Client: The target is a DUF2007 domain-containing protein from Gammaproteobacteria.

Target sequence: MKPVYHPQNTIEAHLIRGMLAQQGIECVIQGEYLQGGLGELPMAGTLAVLVSENTFDSAREIIASYEQSLLA

Starting antibody Fv, numbered sequentially along the heavy (HC) and light (LC) chains: VH: EVQLVESGGGVVQPGRSLRLSCAASGFTFSISYMHWVRQAPGKGLEWVAVIGHNGDQKYYADSVKGRFTISRDNSKSTLYLQMNNLRAEDTAVYYCARAGYPDDELTGYLSSTFDYWGQGTLVTVSS VL: QSVLTQPPSVSAAPGQKVTISCSGSSSNIGLLGVSWYQQLPGTAPKLLIYDNNKRPSGIPDRFSGSKSGTSATLGITGLQTGDEADYYCGTWDVRLNAWVFGGGTKLTVL

Here is the predicted structure of the unmutated complex.
């Protein structure tokens, strides 16, 4: 499993999951529940979307299209 | 069985405030994404707001930004909508809706959402 | 007006088929899955189709969905009088950071 994107929050994380799922790419959202835990510090950049190495390049293309949409 | 029950609607004058509640049961509320959606009489659906499962991430429709606040109390399994400075155009049935994300991987994605809805509570803003 | 565009109404006879279109853009339908909602008169909306073409348990297979580019389509075959309802498409828009619905389509079964 390899990180393909670092979302700003869990809503963005799940938007990315949805985009990948439409193309049959499974992912894991690492750090999702750390943001709300007592005794754990919320830290920027602790969320990551992980994909298999076999699907990394395909996932990056989808995410690049999303990132391009944000720049407009 | 998933149940969402809205309350707190009523008739209020413009400029006043109202707080809606949505009592949730039959699922793990503390991991669910929750939304408010409204429908003016005889009109279509209008999305109002979303709140993430821990309460930190919130987005609002432009029509309500700065006036409405979405919040939740996971210990009470309750979603809230604080509505300030109400206007005539806020008159609507307000629905509480669950995103079908955390309880079912087939319907758990934010973008394929609103698998359960309450029956709504009516807010009428008139002078 | 609505970010997603639907025809205001469609109609057909019982047993026939209809399609309902939903037109969006590259910041919504072009990126994310579309869901469809049925609202029977006097009731709350009900999820009918999610992730473009998937049916929740209990939705009959005469309801179908598809997506092409920035447009989505709901198909209904074998129309019944109980299908008279308003139908809404919806998805997230990444530029608005908001959920968006179509304006709704009233289906009349004549």
């Amino acid at each position: 499993m390899k990180p393909v994107y670092h979302p700003q929050n869990t809503i963005e994380a799940h938007l990315i999951r949805g985009m990948l799922a439409q193309q049959g790419i499974e992912c894991v959202i690492q750090g999702e529940y750390l943001q709300g835990g007592l005794g754990e510090l919320p830290m920027a950049g602790t969320l990551a979307v992980l994909v298999s190495e076999n699907t990394f390049d395909s996932a990056r293309e989808i995410i690049a299209s999303y990132e391009q949409s944000l720049l407009a | 069985e998933v149940q969402l029950v809205e309350s707190g609607g009523g008739v209020v004058q413009p400029g006043r405030s109202l707080r809606l509640s949505c009592a949730a049961s039959g699922f793990t509320f503390s991991i669910s994404y929750m939304h408010w959606v409204r429908q003016a009489p005889g009109k279509g659906l209008e999305w109002v707001a979303v709140i993430g499962h821990n309460g930190d991430q919130k987005y609002y429709a432009d029509s309500v930004k700065g006036r409405f606040t979405i919040s939740r109390d996971n210990s009470k399994s309750t979603l809230y909508l604080q509505m300030n400075n109400l206007r005539a155009e806020d008159t609507a049935v307000y629905y509480c809706a669950r995103a079908g994300y955390p309880d079912d991987e087939l319907t758990g994605y934010l973008s394929s959402t609103f698998d359960y809805w309450g029956q709504g509570t009516l807010v009428t803003v008139s002078s | 007006q609505s970010v997603l565009t639907q025809p205001p109404s469609v109609s057909a006879a019982p047993g026939q088929k209809v399609t309902i279109s939903c037109s969006g853009s590259s910041s919504n339908i072009g990126l994310l899955g579309v869901s469809w909602y049925q609202q029977l008169p006097g009731t709350a909306p009900k999820l009918l189709i999610y992730d473009n073409n998937k049916r929740p348990s209990g939705i009959p297979d005469r309801f179908s969905g598809s997506k092409s580019g920035t447009s989505a389509t709901l198909g209904i075959t074998g129309l019944q009088t109980g299908d008279e309802a308003d139908y809404y498409c919806g998805t997230w828009d990444v530029r608005l950071n908001a959920w968006v619905f179509g304006g709704g389509t009233k289906l009349t079964v004549l």

Consultant: All structures and binding effects here are model predictions, so experiments might show something different.

Client: What does R to Q at LC position 95 do?

Consultant: It is predicted to be tolerated, ranking about level with the start, which remains the current lead. In this CDR-L3 position, glutamine keeps arginine's hydrogen bond to the backbone of target S69 but loses contact with A72. The positive charge seems dispensable.

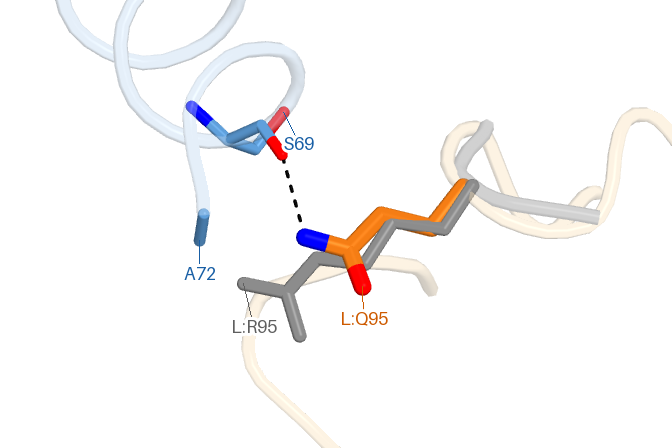
R to Q at LC position 95 near target S69 and A72, with the old side chain gray, the new orange and target residues blue. In every panel, a dashed line is a polar contact in that particular model; the text counts only contacts that most of the models share.

Client: And Q to E at HC position 57, in CDR-H2?

Consultant: This candidate ranks higher and becomes the current lead. Glutamine already touches target N9 and I11 and hydrogen-bonds to T10. Glutamate keeps all that, sits against T10 and bonds to its backbone too. A carboxylate is a strong hydrogen-bond acceptor, which probably suits the start of this target helix.

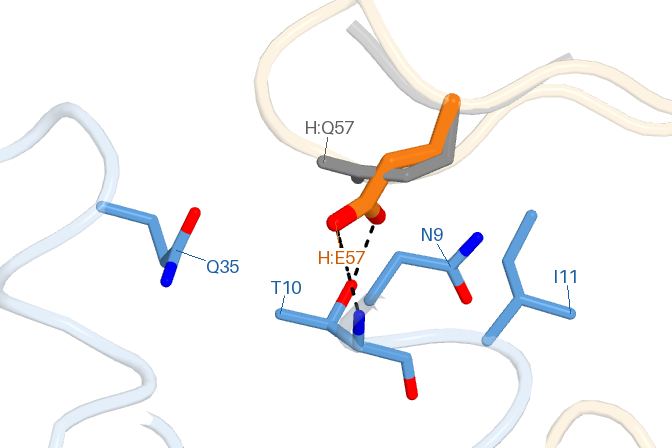
Q to E at HC position 57, with target N9, T10, I11 and Q35.

Client: What about G to V at LC position 33 with N to F at LC position 97?

Consultant: The pair is predicted to strengthen binding, and both changes enter the current lead. In CDR-L1, valine rests against target Q22, replacing glycine's backbone hydrogen bond. In CDR-L3, phenylalanine reaches target I11, where asparagine has no lasting contact, and LC W92 now meets I11 as well. Added nonpolar burial may explain the gain, though this candidate cannot divide the credit.

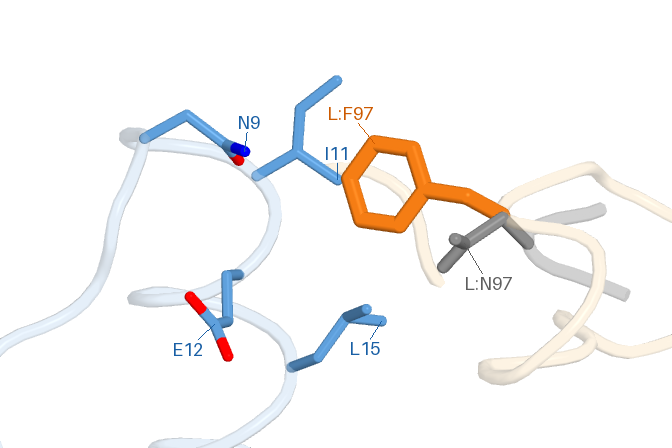
N to F at LC position 97, with target N9, I11, E12 and L15.

Client: How about Y to Q at HC position 59 and R to V at LC position 95?

Consultant: That ranks far lower, so the current lead stays. HC Y59 hydrogen-bonds to target N9 and lies against I11, and glutamine does neither. Valine only grazes target S69, losing the backbone bond and the A72 contact. Either loss could be responsible.

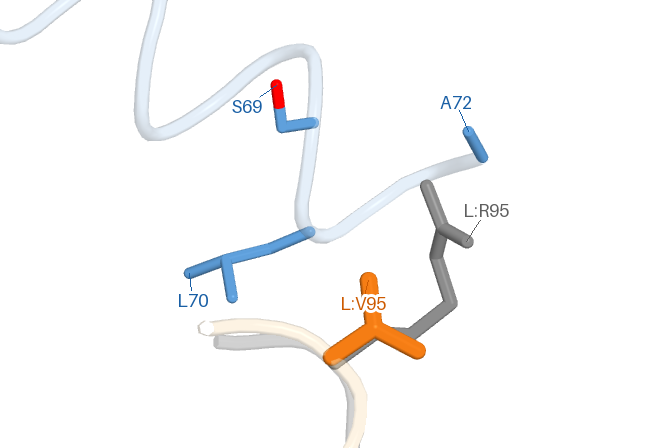
R to V at LC position 95, with target S69, L70 and A72.

Client: What happens with E to R at HC position 57?

Consultant: It is predicted to be severely damaging. No reliable bound arrangement emerges, so there are no new contacts to read. Arginine is longer, positive and a hydrogen-bond donor, so it probably cannot fill glutamate's accepting role at target T10.

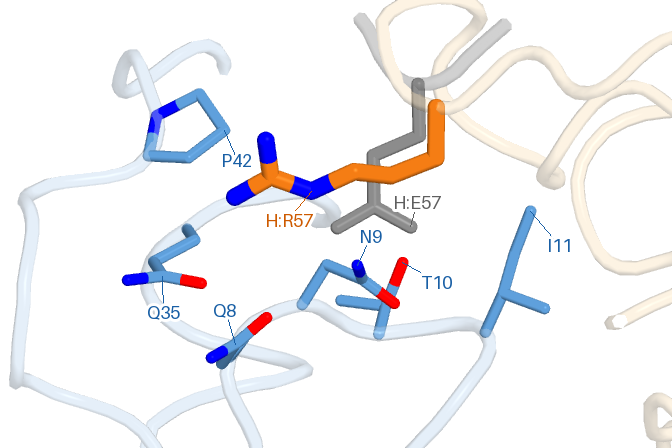
E to R at HC position 57, with target Q8, N9, T10, I11, Q35 and P42.

Client: Suppose Y to A at HC position 33 accompanies E to N at HC position 57?

Consultant: The ranking falls far lower, and the placement on the target is uncertain. In the current lead, HC Y33 of CDR-H1 hydrogen-bonds to target T10 and contacts I11 and H14. Alanine removes that ring while asparagine shortens the other partner of T10, plausibly undermining the same anchor from both sides.

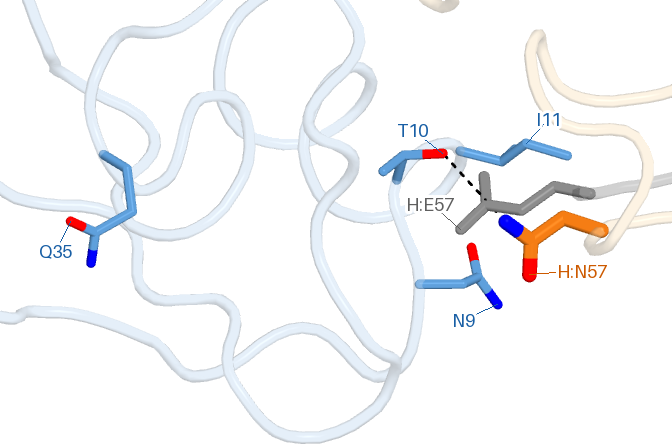
E to N at HC position 57, with target N9, T10, I11 and Q35.

Client: And Y to T at HC position 33 with R to W at LC position 95?

Consultant: Binding is predicted to weaken sharply, again without a trustworthy bound structure. Threonine has a hydroxyl but lacks tyrosine's reach, and tryptophan puts a bulky ring where arginine meets target S69 and A72. Their effects cannot be separated.

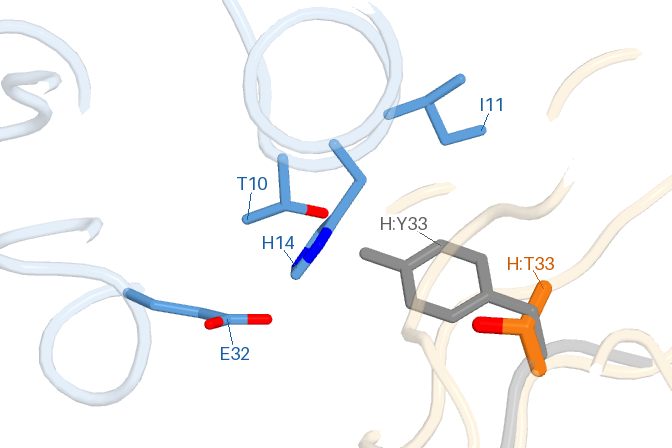
Y to T at HC position 33, laid onto the earlier design's pose, with target T10, I11, H14 and E32.

Client: What does F to T at LC position 97 do alone?

Consultant: It ranks far lower. Threonine loses phenylalanine's contact with target I11, and HC Y33 slips off target H14. This isolated change suggests that the position benefits from a large nonpolar side chain able to cover I11.

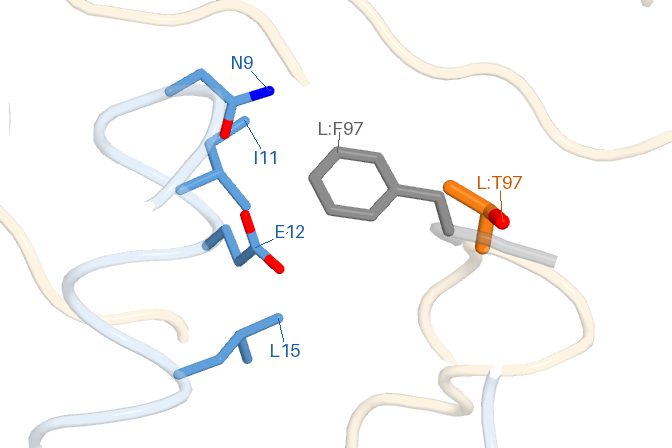
F to T at LC position 97, with target N9, I11, E12 and L15.

Client: How does D to S at HC position 56 fare with L to S at LC position 31?

Consultant: Together they are predicted to be highly damaging. HC position 56 trades a marginal brush with target Q35 for contact with E40. LC L31 leans on target Y66 and S69 and bonds to Q22 through its backbone, whereas serine offers only a hydrogen bond to S69. The new polar contact may be poor compensation for leucine's packing.

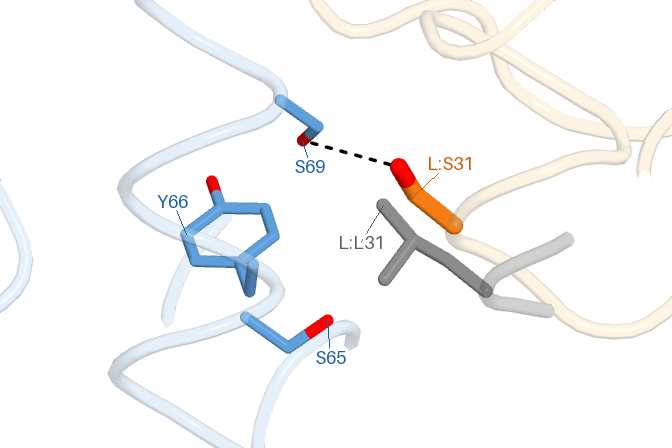
L to S at LC position 31, with target S65, Y66 and S69.

Client: What about Y to T at HC position 33 and E to Y at HC position 57?

Consultant: This candidate ranks lower. Threonine makes no sustained contact, and the new tyrosine lies against target I11 and H14 instead of bonding to T10. Its ring may partly stand in for the one removed, but the binder shifts, losing hydrogen bonds from HC Y59 to target N9 and from LC L31 to target Q22.

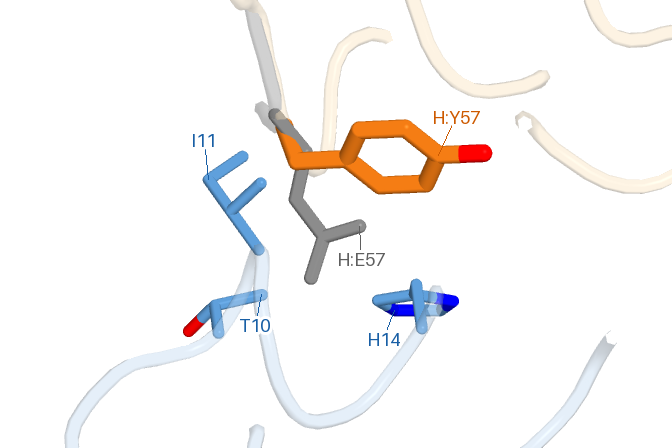
E to Y at HC position 57, with the old binder laid onto the new pose beside target T10, I11 and H14.

Client: And Y to S at HC position 33 with E to S at HC position 57?

Consultant: A large weakening of binding is predicted. The first serine loses hold of the target and the second touches only N9, so neither bonds to target T10. LC contacts with target I11, Y66 and L70 also disappear. Small hydroxyl side chains seem too short here.

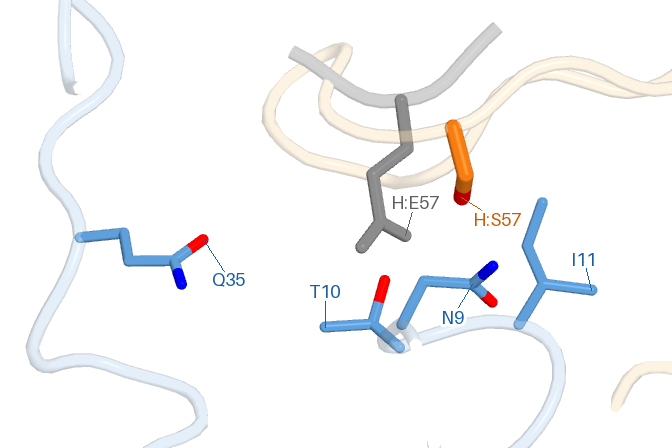
E to S at HC position 57, with target N9, T10, I11 and Q35.

Client: What of D to S at HC position 56 with V to I at LC position 33?

Consultant: These are predicted to be tolerated, with no real gain, so neither is kept. Serine gives up the faint contact with target Q35, and isoleucine meets target Q22 as valine does. This points toward LC position 31 as the likelier culprit in the earlier pairing with HC S56.

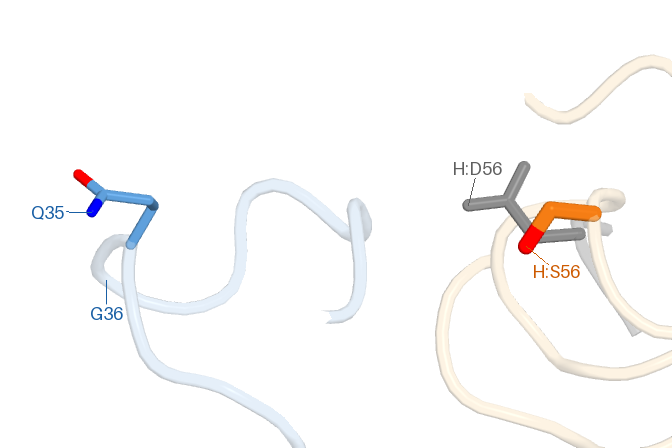
D to S at HC position 56, with target Q35 and G36.

Client: How about G to I at HC position 52 and H to Y at HC position 53?

Consultant: The pair is predicted to be advantageous and joins the current lead. Isoleucine reaches target I11, which glycine does not. Tyrosine keeps histidine's contact with target Y33 but drops its hydrogen bond to E32. HC Y33 now bonds to target H14 and E32 rather than T10, and HC Y59 touches target N9 without bonding. Fuller enclosure of I11 may outweigh the losses, though neither change is isolated.

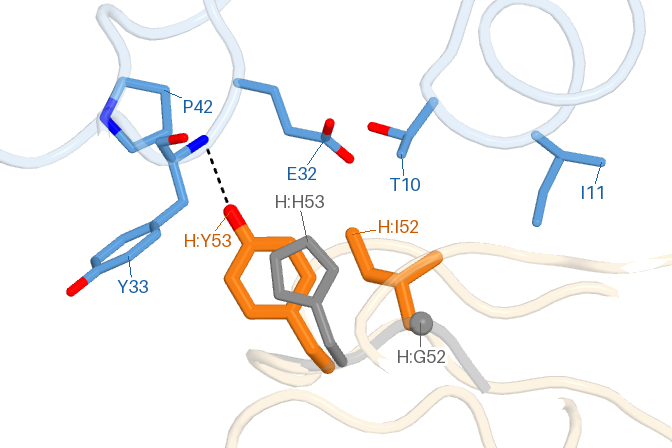
G to I at HC position 52 and H to Y at HC position 53, with target T10, I11, E32, Y33 and P42.

Client: And I to V at HC position 52 with F to I at LC position 97?

Consultant: That ranks far lower. Valine still touches target I11, but isoleucine at LC position 97 does not, and new HC hydrogen bonds fail to compensate. Together with the threonine result, this suggests that phenylalanine's reach matters beyond being nonpolar, although the smaller valine may contribute.

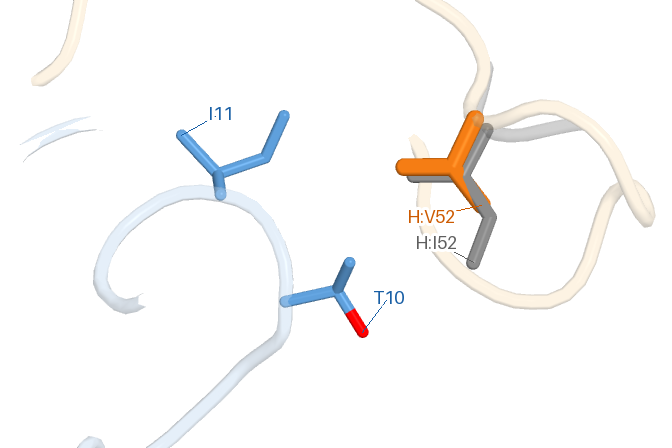
I to V at HC position 52, with target T10 and I11.

Client: What follows from Y to N at HC position 109 and L to F at LC position 31?

Consultant: They are predicted to weaken binding. In CDR-H3, asparagine replaces ring packing against target H14 with a hydrogen bond. Phenylalanine keeps leucine's contacts with target Q22, Y66 and S69 but exchanges M19 for S65, while LC S26 loses its backbone bond to target S69. The contacts do not single out a cause.

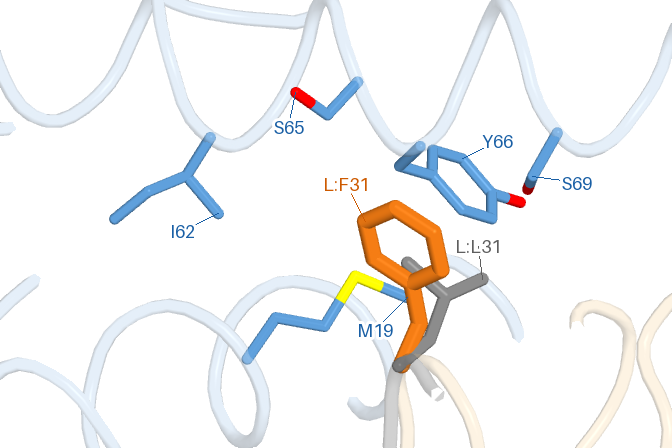
L to F at LC position 31, with target M19, I62, S65, Y66 and S69.

Client: What about Y to F at HC position 33 and I to F at HC position 52?

Consultant: This candidate ranks far lower. Without the hydroxyl, HC position 33 cannot hydrogen-bond to target H14 and E32, and it also leaves I11, touching only H14. HC F52 spreads across target T10, I11 and H14, while HC E57 loses its bond to the T10 backbone. The extra bulk may crowd out polar contacts.

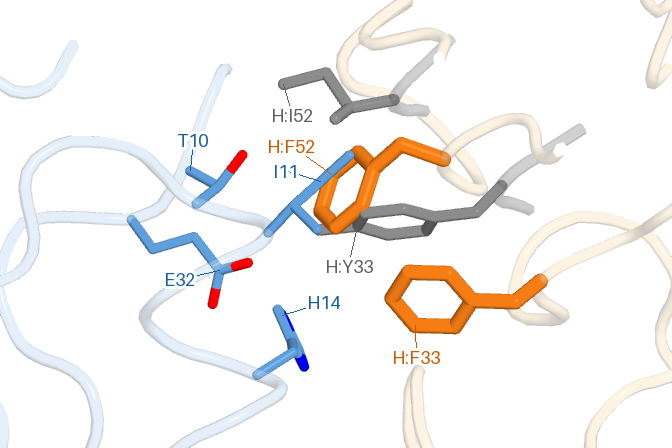
Y to F at HC position 33 and I to F at HC position 52, with target T10, I11, H14 and E32.

Client: And Y to M at HC position 33 with F to Y at LC position 97?

Consultant: The combination is predicted to be strongly damaging. Methionine touches target H14 but loses I11 and the hydrogen bonds to H14 and E32. LC Y97 keeps target I11 and adds a bond to N9, so the missing HC tyrosine is the likelier cause, though unproven.

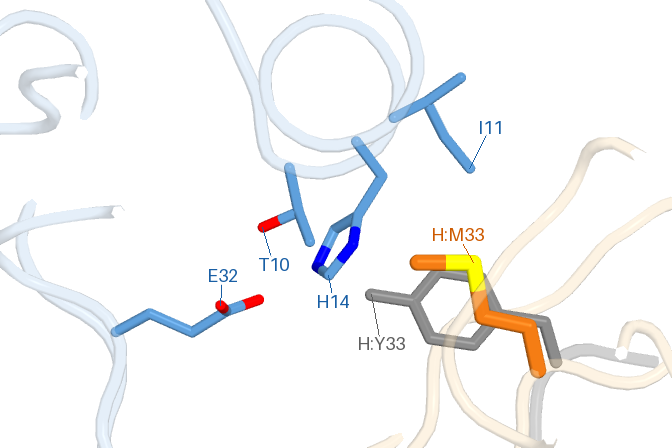
Y to M at HC position 33, with target T10, I11, H14 and E32.

Client: Which design is best overall?

Consultant: The current lead, carrying HC I52, Y53 and E57 with LC V33 and F97. It ranks far higher than the start, and its interface is predicted with confidence.

Final sequence: VH: EVQLVESGGGVVQPGRSLRLSCAASGFTFSISYMHWVRQAPGKGLEWVAVIIYNGDEKYYADSVKGRFTISRDNSKSTLYLQMNNLRAEDTAVYYCARAGYPDDELTGYLSSTFDYWGQGTLVTVSS VL: QSVLTQPPSVSAAPGQKVTISCSGSSSNIGLLVVSWYQQLPGTAPKLLIYDNNKRPSGIPDRFSGSKSGTSATLGITGLQTGDEADYYCGTWDVRLFAWVFGGGTKLTVL

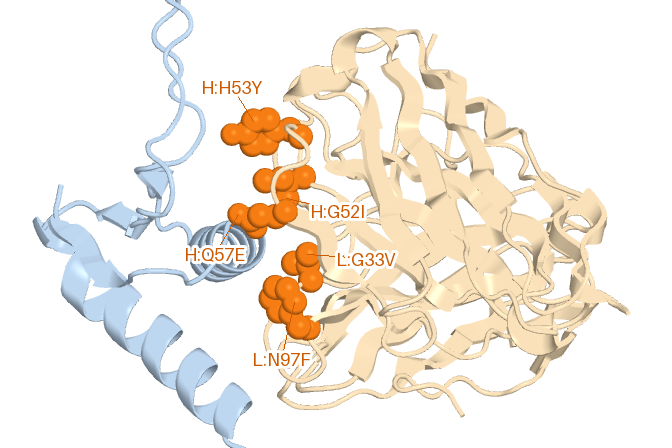
The final complex, with the target pale blue, the binder pale orange and side chains differing from the start as orange spheres.

Client: What does this target want from a binder?

Consultant: The predictions favor a nonpolar enclosure around target I11, formed by HC Y33, I52, Y59 and L110 with LC W92 and F97. Beside it, they favor glutamate at HC position 57 to accept hydrogen bonds from target T10, and tyrosine at HC position 33 to reach target H14 and E32. Every candidate replacing that tyrosine ranks lower, though each carries another change.

Aliphatic side chains at LC positions 31 to 33 cover target L15, M19, Q22 and Y66. HC position 56 appears flexible, and LC position 95 accepts glutamine. The predictions disfavor arginine at HC position 57, smaller side chains at LC position 97 and, less certainly, shrinking HC positions 33, 57 and 59 or LC position 31.